Scientist: The target is DNA topoisomerase (ATP-hydrolyzing), with this sequence: MAARARVAAKKAREVTRRKSALDVASLPGKLADCSSKSPEECEIFLVEGDSAGGSTKSGRDSRTQAILPLRGKILNVEKARLDRILNNNEIRQMITAFGTGIGGDFDLAKARYHKIVIMTDADVDGAHIRTLLLTFFYRFMRPLIEAGYVYIAQPPLYKLTQGKQKYYVYNDRELDKLKSELNPTPKWSIARYKGLGEMNADQLWETTMNPEHRALLQVKLEDAIEADQTFEMLMGDVVENRRQFIEDNAVMQT

The starting binder is this nanobody: EVQLVESGGGLVQPGGSLRLSCAASGFTFSDYSMSWVRQAPGKGLEWVATIMRIFGTAMYVDSVKGRFTISRDNAKKSLYLQMNSLRAEDTAVYYCAKVARRRHGFESRGQGTLVTVSS

In silico complex, binder last:
Amino acid sequence: MAARARVAAKKAREVTRRKSALDVASLPGKLADCSSKSPEECEIFLVEGDSAGGSTKSGRDSRTQAILPLRGKILNVEKARLDRILNNNEIRQMITAFGTGIGGDFDLAKARYHKIVIMTDADVDGAHIRTLLLTFFYRFMRPLIEAGYVYIAQPPLYKLTQGKQKYYVYNDRELDKLKSELNPTPKWSIARYKGLGEMNADQLWETTMNPEHRALLQVKLEDAIEADQTFEMLMGDVVENRRQFIEDNAVMQT
Amino acid sequence: EVQLVESGGGLVQPGGSLRLSCAASGFTFSDYSMSWVRQAPGKGLEWVATIMRIFGTAMYVDSVKGRFTISRDNAKKSLYLQMNSLRAEDTAVYYCAKVARRRHGFESRGQGTLVTVSS
């Protein structure tokens, strides 16, 4: 059991190394790269869904912002064992695009982007993609998180309309503040924003990608540890291990 | 000084709904991810759902996905679990749990609230 897991991990690293040496010159075709040669100003957006991927590509700042669309099939392998996840084409494309390698071969100085932005819908499937990606970064690219390069995009939660004015609001505090500042006439209305697919390219730029207006959450190591635990709970087939893990770490309130 | 107090449990028929609440005190609620875990009679603890502190998003065990909704109100320091389409196998004591930040696991849980799903 343990010997087979180590052989599988070693094989995945060796395959990645060979592809990494060749694939710098042969980046993924679906990657819409940015043109800047200064990685510290470059950002890659990992975007769930073909529609959102197209809109981000059209709306981005192409000098500093790269787009890598993630297809829904990455979710289909989220329950697979970790060694099988490294055979996933979407995962391999990310490794190639980042330029860092993985595991013991990881080299932060080779990062092609100093911001890696996870950009998914705020629904259950988007949450699973975020958890999977954070777990992957934690297990194979931990220095990426420790250096503060990993971010989560926050699309707006609300769209407030008053007459012809539209306001994009990102949290409840901002919504309450906006309500207190607006005149009650004309009447305003609020709609909860369901996700990225409801935005055109200009809206997506202004609300979610434009550095002057966007709200990125920087991922901390603690967040990745939580994602890894949740991934274990979702992907584990052994109920006894999950039970023991909870019991060993929960203290009864008195 | 950490306190987690669950409420809202009771007896409900299959197909029914319940809303559980958890009042939190003694820590900065918004700094922590929060979970619901449950213990069915004669069984160990089972993780049900987690709502993360920074993502604003929820993760669920497969057996409750689509039926349960975890939510939080940081201003009220409260965690909620809306349970719809309840089944007999959902019968359990439900605990509110504070997720550890620097290790796997949970730091605290409450005393629990009993949910019984029976005809």
């Amino acid at each position: 059991m343990a010997a087979r897991a180590r052989v599988a991990a070693k094989k995945a690293r060796e395959v990645t190394r060979r592809k990494s040496a060749l694939d710098v010159a042969s980046l993924p075709g679906k990657l819409a790269d940015c043109s800047s040669k200064s990685p510290e100003e470059c950002e890659i957006f990992l975007v769930e869904g073909d529609s959102a991927g197209g809109s981000t590509k059209s709306g981005r700042d192409s000098r500093t912002q790269a787009i890598l669309p993630l297809r829904g099939k990455i979710l289909n392998v989220e329950k697979a064992r970790l060694d099988r996840i490294l055979n996933n084409n979407e995962i391999r494309q990310m490794i190639t695009a980042f330029g860092t390698g993985i595991g013991g071969d990881f080299d932060l100085a080779k990062a092609r982007y100093h911001k890696i932005v996870i950009m998914t819908d705020a629904d259950v499937d988007g949450a699973h993609i975020r958890t999977l990606l954070l777990t992957f970064f934690y297990r194979f690219m931990r220095p990426l998180i420790e250096a503060g390069y990993v971010y989560i995009a926050q699309p707006p939660l609300y769209k407030l309309t008053q007459g012809k004015q539209k306001y994009y609001v990102y949290n409840d505090r901002e919504l309450d503040k906006l309500k207190s500042e607006l005149n009650p006439t004309p009447k305003w209305s609020i709609a909860r924003y369901k996700g990225l697919g409801e935005m055109n390219a200009d809206q997506l730029w202004e609300t979610t990608m434009n550095p002057e207006h966007r709200a990125l959450l920087q991922v901390k190591l603690e967040d990745a540890i939580e994602a890894d635990q949740t991934f274990e709970m979702l992907m584990g087939d052994v109920v006894e291990n999950r039970r023991q893990f909870i019991e060993d770490n929960a203290v009864m309130q008195t | 000084e950490v306190q987690l107090v669950e409420s809202g449990g009771g007896l409900v028929q299959p197909g029914g709904s319940l809303r559980l609440s958890c009042a939190a005190s003694g820590f900065t609620f918004s700094d922590y991810s929060m979970s619901w875990v449950r213990q069915a009679p004669g069984k160990g603890l089972e993780w049900v759902a987690t709502i993360m502190r920074i993502f604003g998003t929820a993760m669920y065990v497969d057996s409750v996905k689509g039926r349960f909704t975890i939510s939080r109100d940081n201003a009220k320091k409260s965690l909620y679990l809306q349970m719809n389409s309840l089944r007999a196998e959902d019968t359990a004591v439900y605990y509110c749990a504070k997720v550890a930040r620097r290790r796997h696991g949970f730091e605290s849980r409450g005393q629990g609230t009993l949910v019984t799903v029976s005809s």

All structures and binding outcomes here are computed predictions, not measurements.

If I introduce M52→F into the binder, does binding go down?

Colleague: No, predicted binding goes up. In CDR2, the methionine rests against the target's E226 and A227, while phenylalanine meets T230, further along that helix. Nearby, the binder's I54 gains target L217 and its F55 gains target R130 and Q154, though some packing around target I246 and E247 is lost. The rigid ring may seat CDR2 better. This variant becomes the reference, the design that further replacements build on.

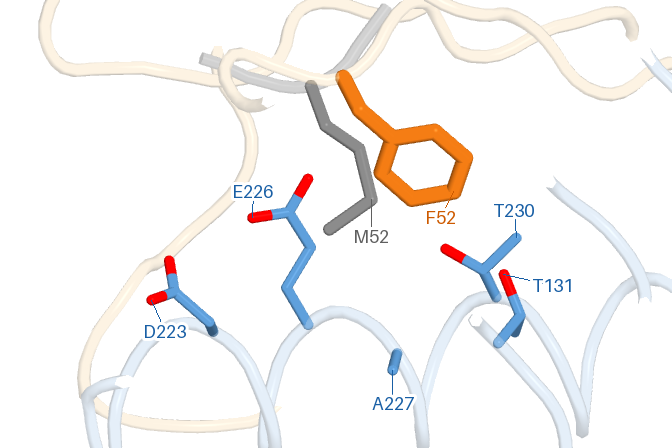
Binder M52→F, with the old side chain in gray, the new one in orange, and target residues including E226, A227 and T230 in blue. Each close-up shows one of several predicted models, with close polar atoms joined by dashes; some don't hold up in repeat predictions, and the text doesn't count them.

Scientist: Can I order V99→Q without worrying about losing binding?

Colleague: Yes, binding is expected to hold steady. This CDR3 valine only grazes the target's E226 and Q229, and glutamine similarly grazes Q229 and T230. Its amide finds no firm partner, and the reference keeps valine.

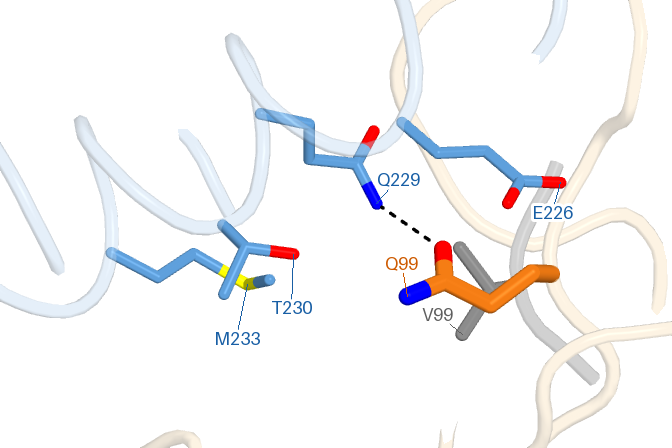
Binder V99→Q beside target E226, Q229, T230 and M233.

Scientist: Tell me whether A58→S leaves binding better or worse than the reference.

Colleague: Neither; predicted binding is about equal. Alanine in this CDR2 position brushes the target's V124 and A127, and serine brushes just A127. The binder's I54 loses contact with target I152 and L217, at no evident cost. Alanine stays.

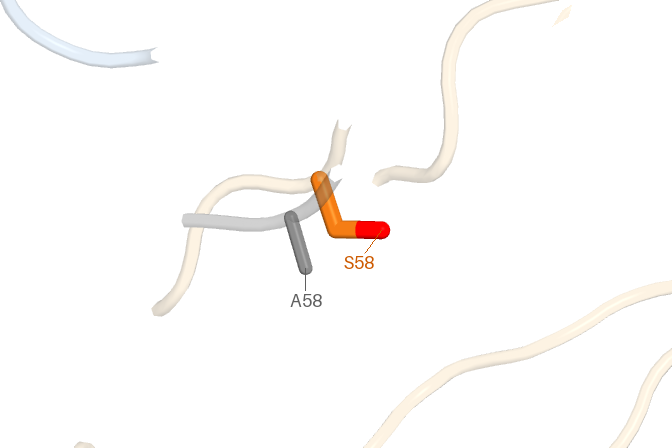
Binder A58→S, with no target residue near enough to draw.

Scientist: Rank A58→Y against the reference: which binds more strongly?

Colleague: The reference does, in the prediction. The tyrosine variant cannot be placed reliably on the target, so there are no new contacts to interpret. Since alanine and serine are both tolerated, this spot may have room only for a small side chain.

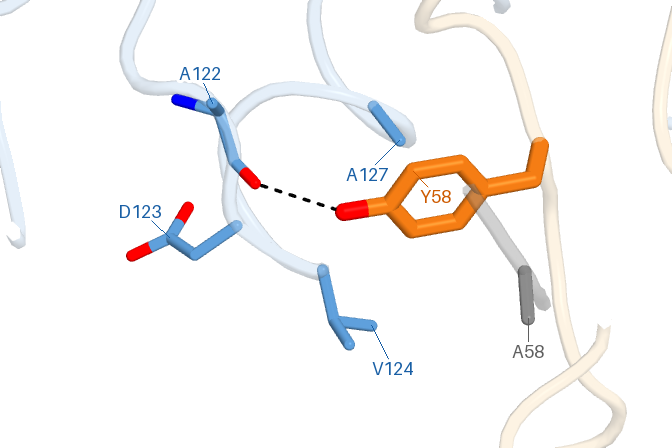
Binder A58→Y with target A122, D123, V124 and A127.

Scientist: What does R103→M do to affinity for the target?

Colleague: It reduces predicted affinity. In this reference, the CDR3 arginine forms a salt bridge with the target's D248. Methionine is uncharged and only skims target I225 and Q229, so it probably offers too little in exchange for that pairing.

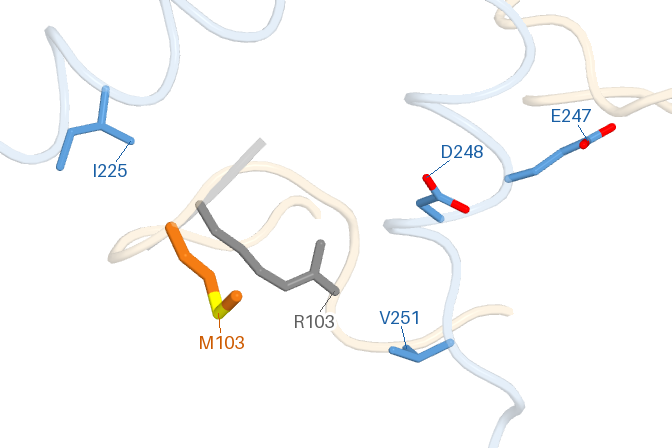
Binder R103→M among target I225, E247, D248 and V251.

Scientist: Determine whether H104→R retains, exceeds or falls short of the reference's binding.

Colleague: It is predicted to fall short. The CDR3 histidine hydrogen-bonds to the target's D228 and lies against Q229. Arginine makes a salt bridge with D228 and touches target F245, but also brings its positive charge close to target R139. That repulsion may outweigh the attraction. The binder's F55 also loses target R130, although its L45 and F106 gain packing.

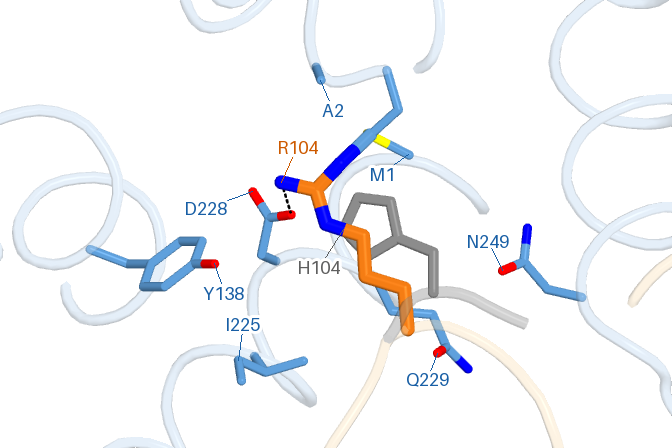
Binder H104→R with target residues including Y138, I225, D228 and Q229.

Scientist: So if I introduce T57→M, does binding go down?

Colleague: Yes, modelled binding drops. Threonine, in CDR2, touches the target's A122 and hydrogen-bonds to R130. Methionine lies along target R130 and T131 without a hydrogen bond, and the binder's I54 loses target L217. The new packing apparently fails to repay those losses.

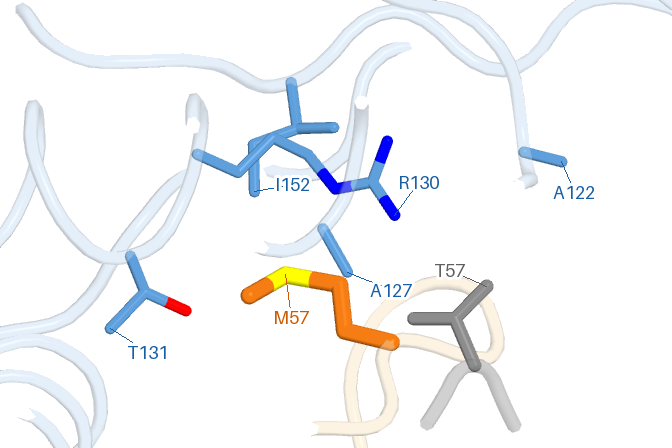
Binder T57→M near target A122, A127, R130, T131 and I152.

Scientist: Can I order G105→Q and count on keeping binding?

Colleague: No, predicted binding falls sharply. This CDR3 glycine hydrogen-bonds through its backbone to the target's Q229, and the glutamine variant yields no trustworthy arrangement of the complex. Glycine allows close approaches and unusual backbone angles, either of which the loop may need here.

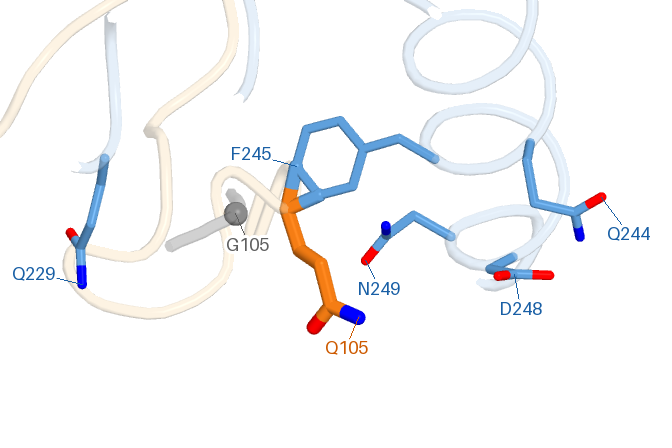
Binder G105→Q with target Q229, Q244, F245, D248 and N249.

Scientist: Tell me whether F55→L makes binding better or worse than the reference.

Colleague: Better, by prediction. The CDR2 phenylalanine contacts the target's R130, I152 and Q154. Leucine keeps I152 and Q154, gives up R130, and takes over target L217 from the binder's I54. A smaller aliphatic side chain may fit more comfortably against these hydrophobic strand residues, I152 and L217. This variant is the new reference.

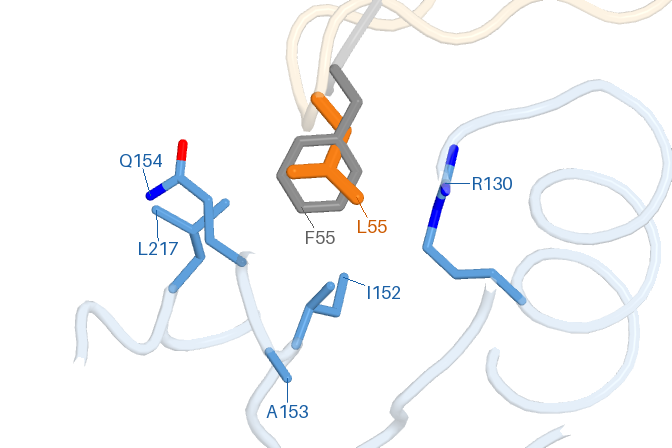
Binder F55→L beside target R130, I152, A153, Q154 and L217.

Scientist: Rank F52→L/R102→S against the reference: which binds more strongly?

Colleague: The reference is predicted to be stronger. At binder position 52, leucine keeps the target's E226 but trades T230 for A227. In CDR3, arginine's salt bridge with target E222 gives way to serine's glancing contact with I225. The binder's framework also loses a backbone hydrogen bond to target E247 and packing against I246. Because the replacements come together, neither can be blamed alone.

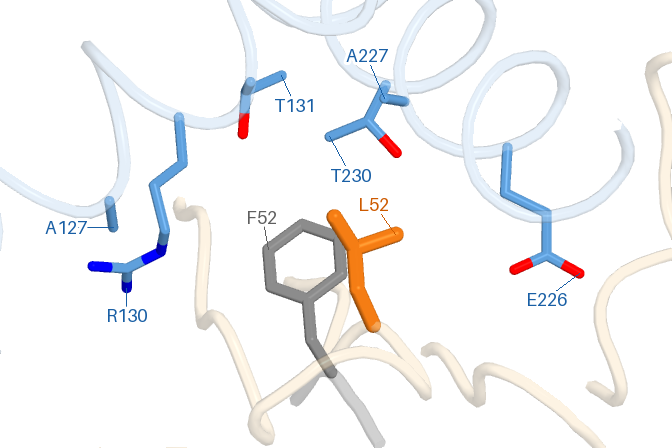
Binder F52→L with target residues including E226, A227 and T230.

Scientist: What does T57→W do to affinity?

Colleague: It raises computed affinity. Threonine's contact with the target's A122 and hydrogen bond to R130 disappear, but tryptophan spreads across target A127, R130, L134 and I152 and hydrogen-bonds to T131. The binder's K65 also gains a hydrogen bond to target H128. An indole offers both a broad surface and a hydrogen-bond donor, which may explain why it fares better than methionine. The reference now carries W57.

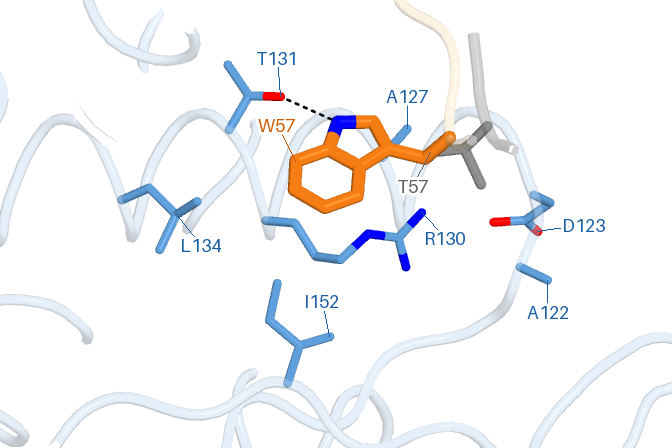
Binder T57→W with target residues including A127, R130, T131, L134 and I152.

Scientist: Determine whether R53→Y retains, exceeds or falls short of the reference's binding.

Colleague: Its modelled binding falls short. The CDR2 arginine forms a salt bridge with the target's D223. Tyrosine still touches and hydrogen-bonds to that aspartate, but it is neutral, which suggests that the charge matters here. The bond between binder K65 and target H128 is lost too.

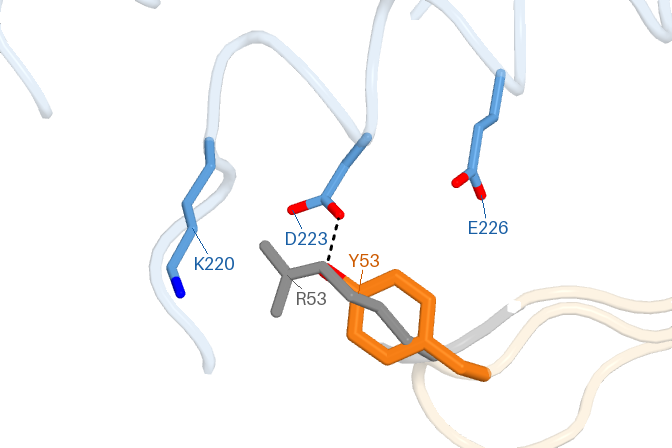
Binder R53→Y near target K220, D223 and E226.

Scientist: If I introduce L55→I, does binding go down?

Colleague: No, it is predicted to hold steady. Leucine nestles against the target's I152, Q154 and L217, whereas isoleucine keeps no consistent contact. However, the binder's G56 gains a backbone hydrogen bond to target R130, and its W57 gains packing against T131, which may compensate. Leucine stays in the reference.

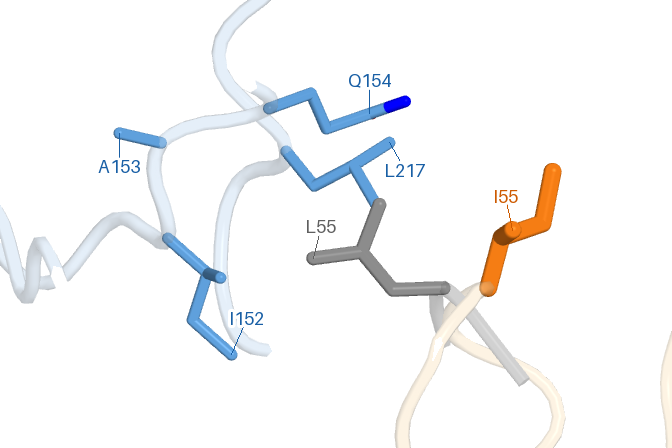
Binder L55→I beside target I152, A153, Q154 and L217.

Scientist: Can I order R103→M on the present reference without worrying about losing binding?

Colleague: Yes, this time predicted binding is about level. Here the arginine has no salt bridge with the target's D248 to lose, and only skims I225, N249 and V251. Methionine makes a backbone hydrogen bond to target Q229 and touches Q244. The binder shifts, gaining packing at target E226 and T230 while its H104 lets go of D228 and Q229. The cost of a replacement thus seems to depend on the surrounding design. The reference keeps arginine.

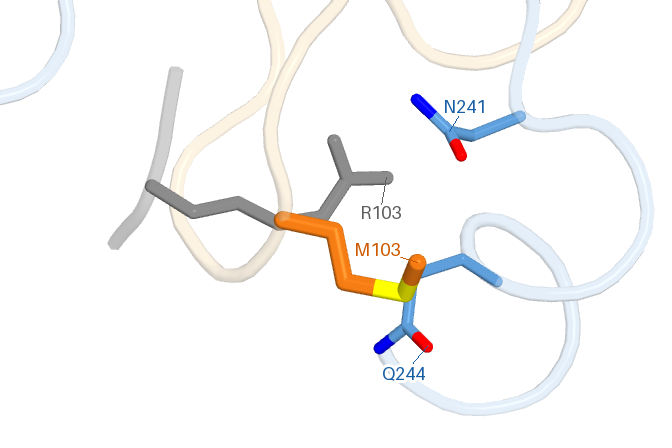
Binder R103→M near target N241 and Q244, with the old binder laid onto the new pose.

Scientist: Tell me whether R102→G/S108→N leaves binding better or worse than the reference.

Colleague: Better, according to the prediction. Both CDR3 positions make only faint contact before and after: 102 with the target's E222 and I225, and 108 with V251, plus Q253 when it is serine. The clearer change is at the binder's R101, which gains salt bridges with target D223 and E226. The loop may present that arginine better, though neither replacement can be credited separately. Both enter the reference.

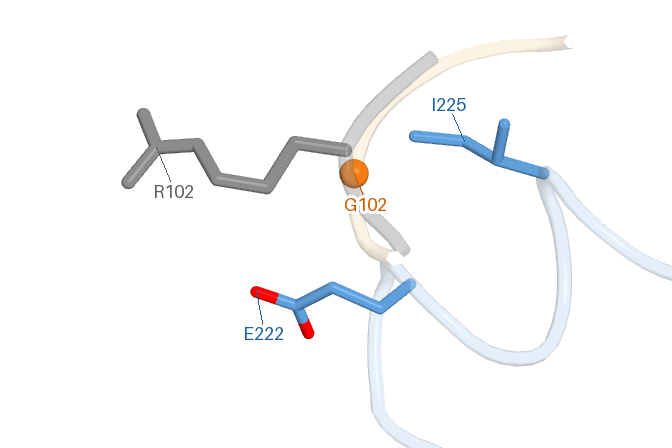
Binder R102→G beside target E222 and I225.

Scientist: Rank S33→K against the reference: which binds more strongly?

Colleague: The reference, by a wide predicted margin. The CDR1 serine hydrogen-bonds to the target's E226. Lysine might seem a natural partner for glutamate, but the variant has no dependable bound structure. Perhaps the long side chain cannot fit where other binder residues already surround E226.

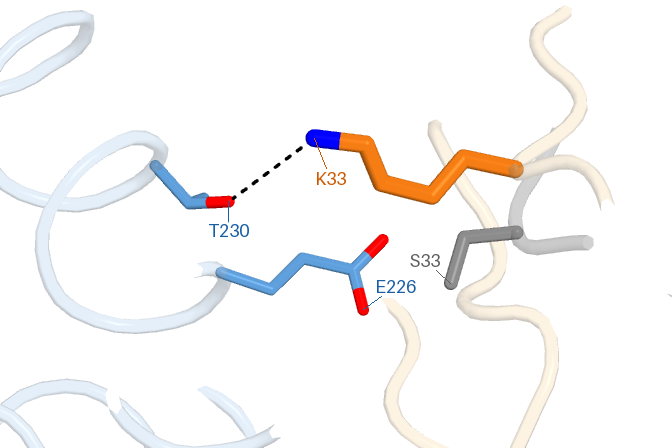
Binder S33→K with target E226 and T230.

Scientist: What does V99→D do to affinity?

Colleague: It greatly reduces predicted affinity. Valine now rests against the target's E226, so aspartate puts one negative charge beside another. The binder shifts, losing the salt bridge from its R101 to target D223 and the hydrogen bonds from its H104 and L45 to target D228 and E247. Since neutral glutamine is tolerated in an earlier reference, charge repulsion is a likelier cause than polarity alone.

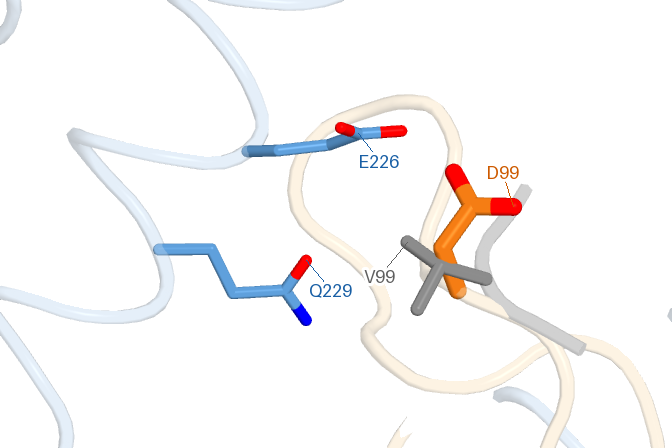
Binder V99→D near target E226 and Q229.

Scientist: Which design ranks best overall?

Colleague: The one carrying M52→F/F55→L/T57→W/R102→G/S108→N, which is predicted to bind far better than the start and has a confidently modelled interface. Its sequence is: EVQLVESGGGLVQPGGSLRLSCAASGFTFSDYSMSWVRQAPGKGLEWVATIFRILGWAMYVDSVKGRFTISRDNAKKSLYLQMNSLRAEDTAVYYCAKVARGRHGFENRGQGTLVTVSS

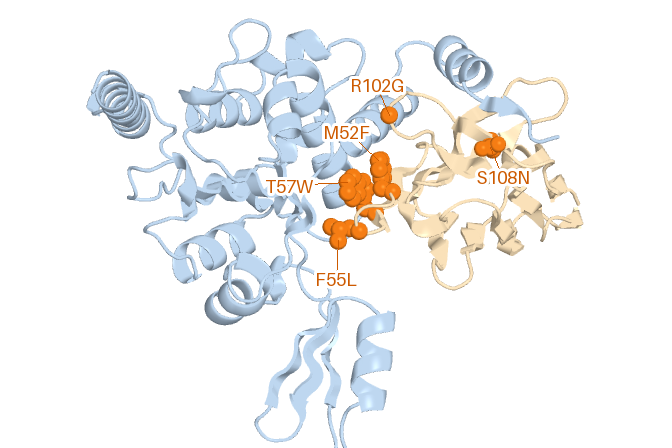
The whole final complex, with the target in pale blue, the binder in pale orange and the side chains that differ from the start as orange spheres.

Scientist: What does this target want from a binder?

Colleague: The predictions favor a hydrophobic CDR2 with side chains sized to each site. That means phenylalanine at 52 against the target helix bearing E226 and T230, leucine or isoleucine at 55, and tryptophan at 57 to cover target A127, R130, L134 and I152 while hydrogen-bonding to T131.

They also favor well-placed positive charge at the target's acidic E222, D223 and E226, supplied by the binder's R53 and R101, with G102 and N108 carried together in CDR3. Binder S33, H104 and G105 add hydrogen bonds to target E226, D228 and Q229, respectively. The binder's L45, W47 and F106 cover the area around target M233 and I246, and its R109 pairs backbone to backbone with target V251 and Q253, though no variant tests those binder positions.

The predictions argue against tyrosine's bulk at binder position 58, a long side chain at 33 or 105, methionine at 57, and giving up the charge at 53. They also disfavor placing a charge beside its like, as with arginine at binder 104 near target R139 or aspartate at binder 99 near target E226.